Target, an ASCH domain protein from Pelosinus: MKAITILQPWAGLIPAGAKTIETRSWSTKYRGPIAIHAAKDQDKKNERIRHIVFRAERLGVIVPELHFGAVIAIADLTNCLKVIGKISLKIGDEKRVAVVLENDIKIMGNELEFGDYTIGRYAWLLKNIKAIDPIPARGQQRIWNWGGDGMRARLKEIRARV

Starting minibinder: SLPKKNEIKIQDNGLTKKGMLILLEVTRDALNERIKNLSGKELEEYLNSLAVYIEIRKGSGEIIEKEMTGKEFLERVAKFEKEVEEEERKAAQ

Folding the sequences together gives this model.
């Protein structure tokens, strides 16, 4: 199965249901099943994790126990779209931000706090996200291959759920 | 192949008029929530006194910054929406 490595706490937000879009400076033609791998060690000791968790909790997101160096979710990569426009607005004391992707898809709200939506970057749209018990694995750069024959049978069972 | 003869304009490789309208609708929706219980003279006075600030960033690197009243904003978005609808209607002929 294809996999992508994401730094915590962002990786944990995916099985938590708060994050459904991963942002990257590069695109892919791959579509289909993708494992979400949480990066090892780097962020468990980082002030950045605490600040991001704090901001997520202020937005009403319940941040789960964070696992590192493991696959924590399975999803379907359904689209990869470029960020093509952004609006920032102020009306009285209210501020709002929205972006538009290729094919005129609008993104706003909490998703914008959980990614880098700089124009020209790519939004990777995930659907059918399923949390799994963490499976230890070493991550690799970009999209990489995860699992063997026994893992294929387990993943087929997980993806067949309603 | 004639690679250069047809590329005399800088192309904005991103934001379409429809995409621009989608971004402007975010602002209109926010404004409409503020005014939904206002009418008559009160509504007019509120819209004329309300400041709306917009920054739009495009794929070309162009940045549009505008300040206007709530009334001006609603008028401009309504006009722009009609332009987009007319272009879409003509394209469907």
């Amino acid at each position: 199965m294809k996999a992508i490595t994401i730094l915590q706490p962002w990786a944990g937000l995916i099985p938590a249901g708060a994050k459904t879009i991963e942002t990257r400076s590069w695109s892919t033609k791959y579509r289909g099943p993708i494992a979400i791998h949480a990066a090892k060690d780097q962020d468990k000791k980082n002030e950045r994790i605490r600040h991001i968790v704090f901001r997520a909790e202020r937005l009403g997101v319940i941040v789960p126990e964070l696992h590192f160096g493991a696959v924590i979710a399975i999803a379907d990569l359904t689209n990869c779209l470029k960020v093509i426009g952004k609006i920032s607005l102020k009306i009285g004391d209210e501020k709002r931000v929205a972006v538009v992707l290729e094919n005129d898809i609008k993104i706003m709200g909490n998703e914008l706090e959980f990614g880098d939506y700089t124009i020209g970057r790519y939004a990777w749209l995930l659907k059918n996200i399923k949390a799994i018990d963490p499976i230890p694995a070493r991550g690799q750069q970009r999209i990489w291959n995860w699992g063997g024959d026994g893992m294929r049978a387990r993943l087929k069972e997980i993806r067949a759920r309603v | 192949s004639l690679p250069k003869k047809n590329e005399i304009k800088i192309q904005d490789n991103g934001l379409t008029k429809k995409g621009m309208l989608i971004l402007l609708e975010v602002t209109r929706d926010a404004l409409n929530e503020r005014i939904k219980n206002l009418s008559g003279k009160e509504l007019e006075e509120y819209l004329n006194s309300l400041a709306v600030y917009i920054e739009i960033r495009k794929g070309s690197g162009e940045i549009i910054e505008k300040e206007m009243t709530g009334k001006e904003f609603l008028e401009r978005v309504a006009k722009f929406e009609k332009e987009v609808e007319e272009e879409e209607r003509k394209a469907a002929q």

The site centers on the target's strands between Ile84 and Lys106. The binder's second strand pairs with the edge running from Ile84 to Lys90, while its first helix covers a largely nonpolar face that includes Ile87, Ala98 and Val100. All structures and changes in binding here are computed predictions, unconfirmed by experiment.

Substitutions always refer to the binder, and each design is compared with the parent sequence, the best so far.

## Design 1

What do p.Leu23Trp and p.Ala30Gln do? In the helix, Leu23 rests on target Gly85 to Ile87 and Ala98 to Val100, and Ala30 touches target Arg96.

Result: Predicted affinity falls. The binder shifts, Trp23 reaches target Arg96, Val97 and Met108, and Gln30 makes only glancing contact. Binder Ile22 loses its target contacts, suggesting that the larger side chains displace the helix.

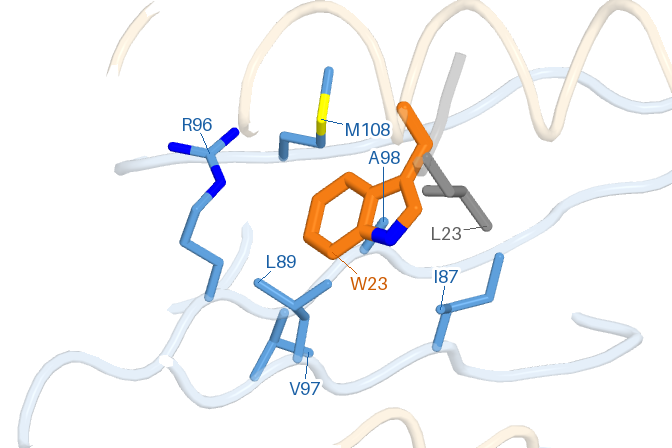
p.Leu23Trp near target Ile87, Arg96 and Met108, with the old binder overlaid on the new pose; old side chains are gray, new ones orange and target residues blue. The close-ups each come from a single predicted structure, whose polar contacts are dashed; the discussion ignores those that don't recur across predictions.

## Design 2

How about p.Leu23Arg with p.Lys58Gln? Leu23 sits on the nonpolar face, whereas Lys58, in the second strand, only grazes target Ile84 and Ile119.

Result: This design is predicted to bind much more weakly. No reliable pose emerges; burying arginine's charge is a plausible cause.

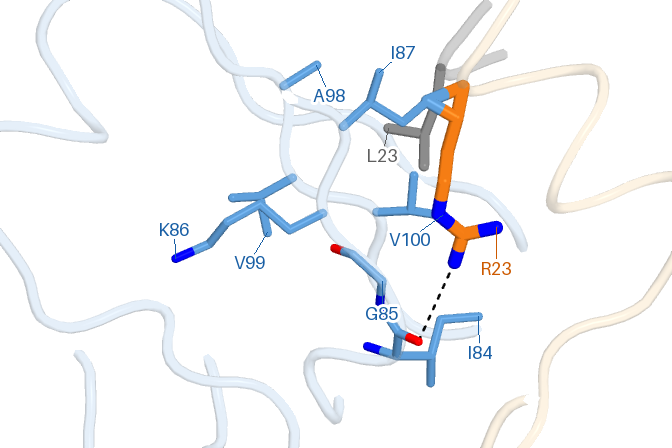
p.Leu23Arg near target Ile87, Ala98 and Val100.

## Design 3

What follows from p.Ile22Leu and p.Arg57Leu? Helix residue Ile22 meets target Val100, Asp104 and Lys106, and strand residue Arg57 forms a backbone hydrogen bond with target Lys86.

Result: Predicted affinity falls sharply. The binder's placement is uncertain, so contacts cannot explain why.

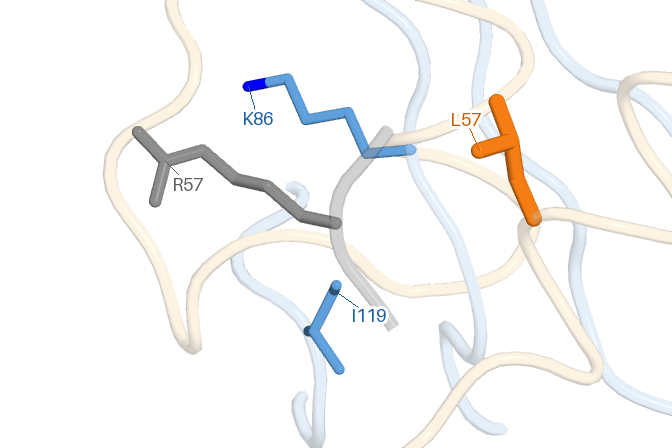
p.Arg57Leu overlaid on the parent pose, near target Lys86 and Ile119.

## Design 4

What happens with p.Leu23Phe and p.Arg57Tyr? Aromatic rings replace the leucine over target Ile87 and the arginine paired with target Lys86.

Result: The design is predicted to bind more weakly. Its pose is unresolved, though a rigid ring may fit poorly in leucine's space.

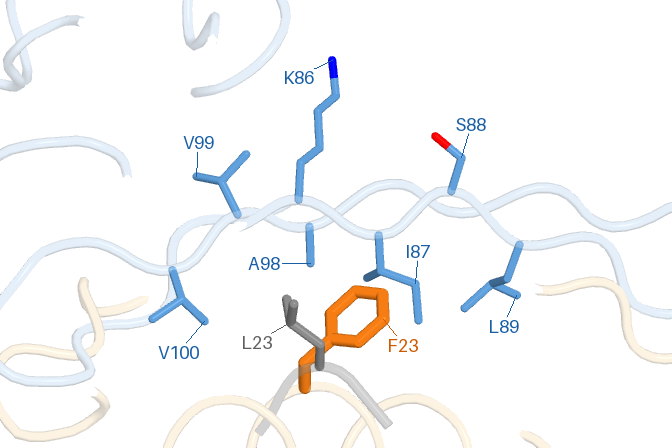
p.Leu23Phe overlaid on the parent pose, near target Ile87, Ala98 and Val100.

## Design 5

What is the effect of p.Leu23Ala with p.Glu55Arg? Leu23 bridges the target strands carrying Ile87 and Ala98, and Glu55 pairs with target Ser88 through its backbone.

Result: Predicted affinity falls. Arg55 keeps the backbone bond, but Ala23 reaches only Ile87, and binder residues 22, 26 and 30 also lose contacts. Alanine is probably too small to seat the helix.

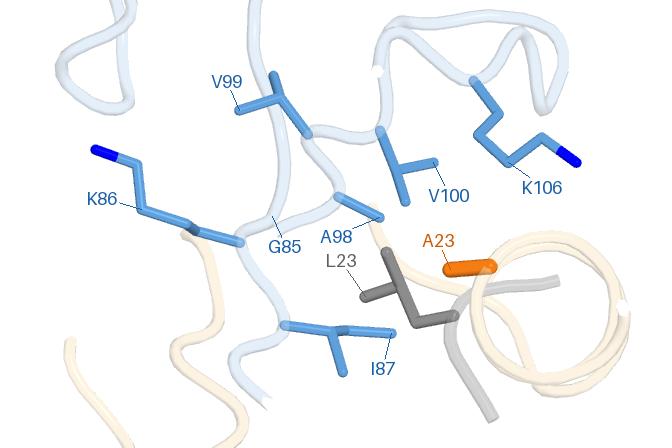
p.Leu23Ala near target Ile87, Ala98 and Val100.

## Design 6

How do p.Val52Glu and p.Ile56Glu fare? In the second strand, Val52 lies against target Ile91 and Ile56 against target Ile87.

Result: A steep fall in affinity is predicted, with no dependable pose. Carboxylates likely pay heavily for leaving water to face isoleucines, and may also destabilize the binder's fold.

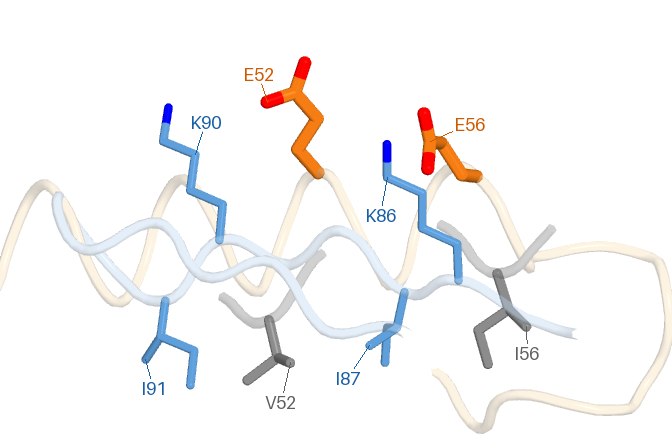
p.Ile56Glu and p.Val52Glu overlaid on the parent pose, near target Ile87 and Ile91.

## Design 7

What about p.Ile22Tyr and p.Glu55Val? Ile22 fits against target Val100, Asp104 and Lys106, while Glu55 bonds to the backbone of target Ser88.

Result: The pair is predicted to bind far more weakly, and the model cannot place it with confidence. Since leucine at 22 also accompanies a large loss, isoleucine's shape may matter, though neither substitution is tested alone.

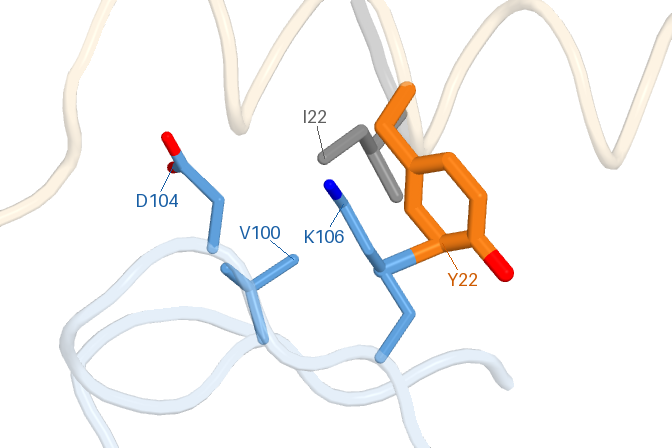
p.Ile22Tyr near target Val100, Asp104 and Lys106.

## Design 8

What comes of p.Leu23Asp with p.Glu55Ser? Leu23 covers target Ile87 and Val100, and Glu55 pairs with target Ser88.

Result: Predicted affinity falls greatly, leaving no clear pose. As with arginine, a charge probably sits badly on this nonpolar patch.

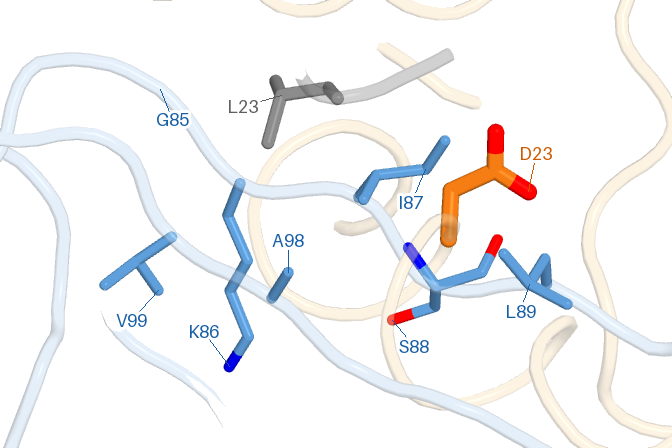
p.Leu23Asp overlaid on the parent pose, near target Ile87, Ala98 and Val99.

## Design 9

What do p.Thr27Ala and p.Arg34Lys bring? In the helix, Thr27 touches target Leu89 and Ile91. Arg34 lies against Ile91, hydrogen-bonds to its backbone and forms a salt bridge with target Glu94.

Result: This design is predicted to bind much more tightly and becomes the parent sequence. Ala27 retains Leu89, while Lys34 keeps the salt bridge and leans on Ile91 and Glu94 without the hydrogen bond. Alanine favors helices and removes a hydroxyl from nonpolar surroundings, which may help, but the contacts hardly explain the gain and neither substitution can be credited alone.

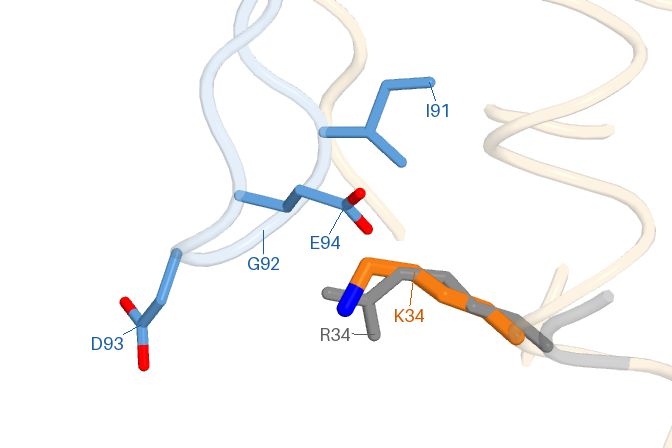
p.Arg34Lys near target Ile91, Asp93 and Glu94.

## Design 10

How does the new parent respond to p.Leu23His and p.Leu31Gly? Leu23 occupies the nonpolar patch, and Leu31, farther along the helix, contacts target Ile91.

Result: Predicted affinity falls a long way, and no trustworthy pose is found. Histidine brings polarity to the patch, while glycine removes a side chain and tends to loosen helices; either could contribute.

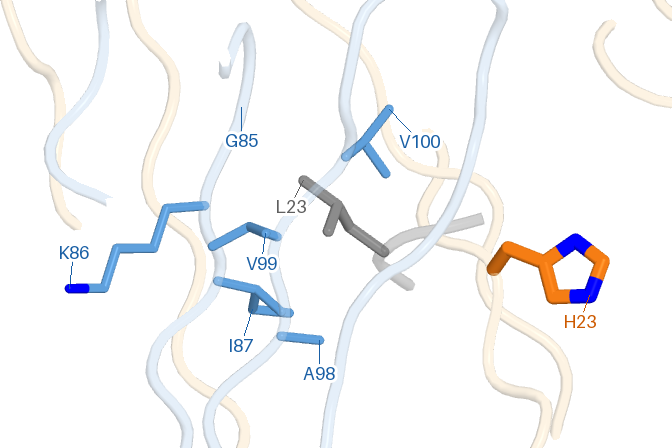
p.Leu23His overlaid on the parent pose, near target Ile87, Ala98 and Val100.

## Design 11

What happens with p.Gly14Phe and p.Ala30Pro? Loop residue Gly14 brushes target Ile84, and helical Ala30 rests on target Arg96.

Result: The design is predicted to bind much more weakly. Both positions keep those contacts, but binder Leu15 loses target Ile84, and binder Thr16 and Lys18 lose target Asp104. Replacing flexible glycine may distort the loop, and proline may strain the helix.

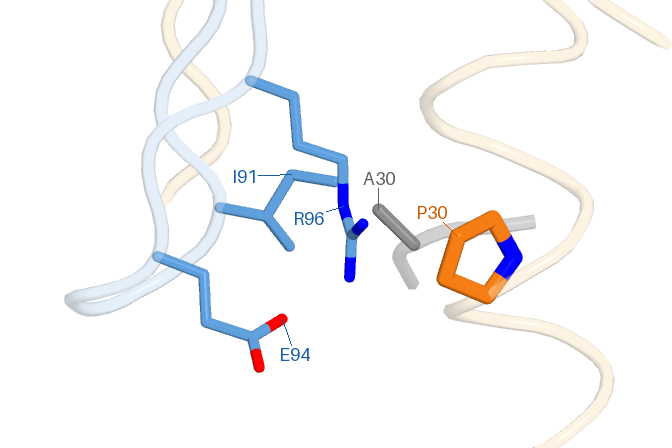
p.Ala30Pro near target Ile91, Glu94 and Arg96.

## Design 12

What do p.Val52Trp and p.Arg57Leu do together? Val52 contacts target Ile91, and Arg57 shares a backbone bond with target Lys86.

Result: Predicted affinity falls markedly, without a settled pose. Together with design 6, this hints that position 52 suits a compact nonpolar residue, although p.Arg57Leu also appears in the large loss of design 3.

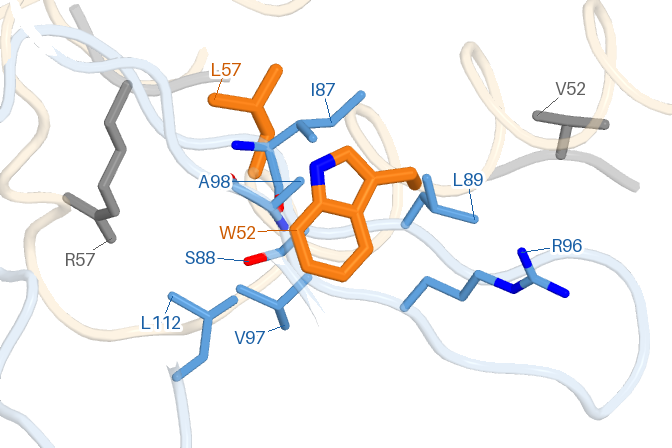
p.Val52Trp and p.Arg57Leu overlaid on the parent pose, with target Ile87, Leu89 and Arg96.

## Design 13

How do p.Leu15Tyr and p.Arg57Gln compare with the parent? Loop residue Leu15 nestles against target Ile84, Gly85 and Val100, and Arg57 pairs with target Lys86.

Result: The variant is predicted to bind far more weakly. Gln57 preserves the pairing and adds target Ile119, but Tyr15 retains only Gly85, and binder Thr16 loses its hydrogen bond to target Asp104. Tyrosine's bulk probably unseats the loop.

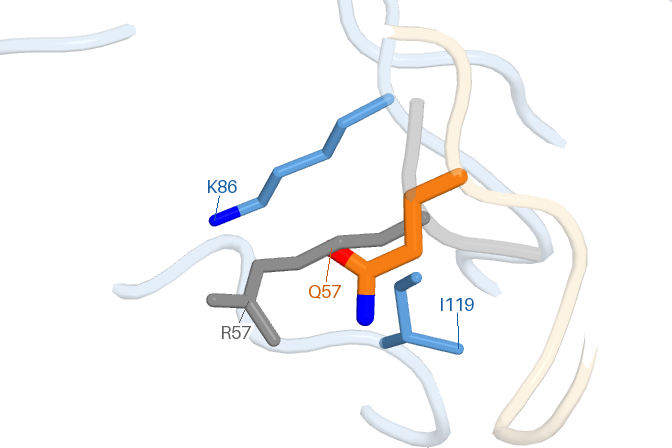
p.Arg57Gln near target Lys86 and Ile119.

## Design 14

What is the effect of p.Arg57Phe and p.Gly59Lys? Arg57 and the loop residue Gly59 form backbone hydrogen bonds with target Lys86 and Ile84, respectively.

Result: Predicted affinity falls. Phe57 keeps its bond and lies against target Lys86 and Ile119, but Lys59 loses the bond to Ile84, and binder Ala51 loses one to target Gly92. The pairing seems to fray at both ends, perhaps because lysine cannot adopt glycine's backbone shape.

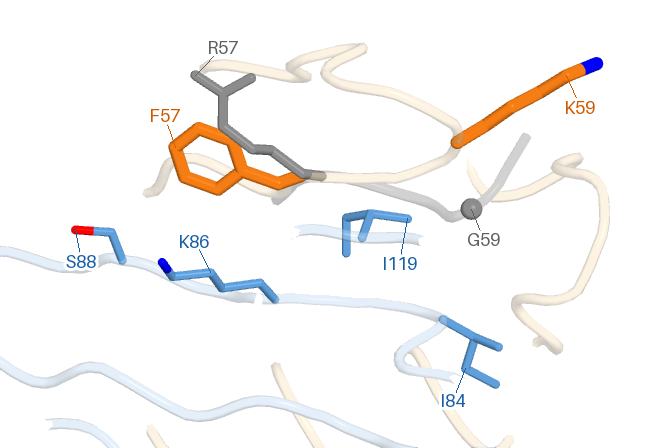
p.Arg57Phe and p.Gly59Lys near target Ile84, Lys86 and Ile119.

## Design 15

What follows from p.Tyr53Lys with p.Arg57Phe? Tyr53 and Arg57 pair through their backbones with target Lys90 and Lys86.

Result: This design is predicted to bind more tightly and is kept. The pose shifts, and neither new residue holds a steady target contact. The binder's first strand takes over the pairing, with Glu7 bonding to target Lys90 and Asn6 to target Gly92. Binder Lys34 leaves Ile91 and trades its Glu94 salt bridge for one with target Asp93. The gain presumably reflects this rearrangement, though its trigger is unclear.

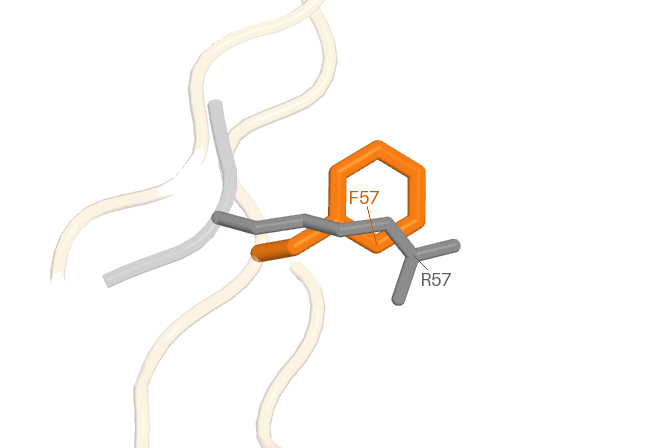
p.Arg57Phe with the old binder overlaid on the new pose, and no target residue near enough to draw.

## What the target wants

Design 15 is the best overall, carrying p.Thr27Ala, p.Arg34Lys, p.Tyr53Lys and p.Arg57Phe. It has a confidently modelled interface and is predicted to bind much more tightly than the starting minibinder.

Final sequence: SLPKKNEIKIQDNGLTKKGMLILLEVARDALNEKIKNLSGKELEEYLNSLAVKIEIFKGSGEIIEKEMTGKEFLERVAKFEKEVEEEERKAAQ

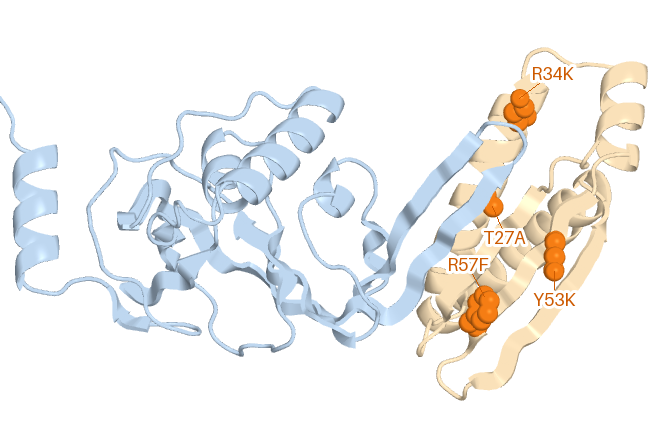
The whole final complex, with the target pale blue, the binder pale orange and side chains that differ from the start as orange spheres.

The predictions favor a binder strand paired along the target's exposed edge. Here the backbones of binder Glu7, Lys9, Gln11 and Asn13 bond to target Lys90, Ser88, Lys86 and Ile84, while binder Ile8 and Ile10 cover target Ile87.

They also favor medium-sized aliphatic side chains over the nonpolar face: binder Leu23 at the center, Leu15, Ile22 and Val26 around it, and Leu31 against target Ile91. Alanine suits positions 27 and 30. At the rim, binder Thr16 offers a hydrogen bond to target Asp104, and Lys34 a positive charge to the acidic turn at target Asp93 and Glu94.

Because every design carries paired substitutions, the lessons for single positions remain inferences. The predictions argue against charged, aromatic or very small residues at 23, tyrosine at 15 or 22, glycine or proline in the contacting helix, and charges facing the target's isoleucines.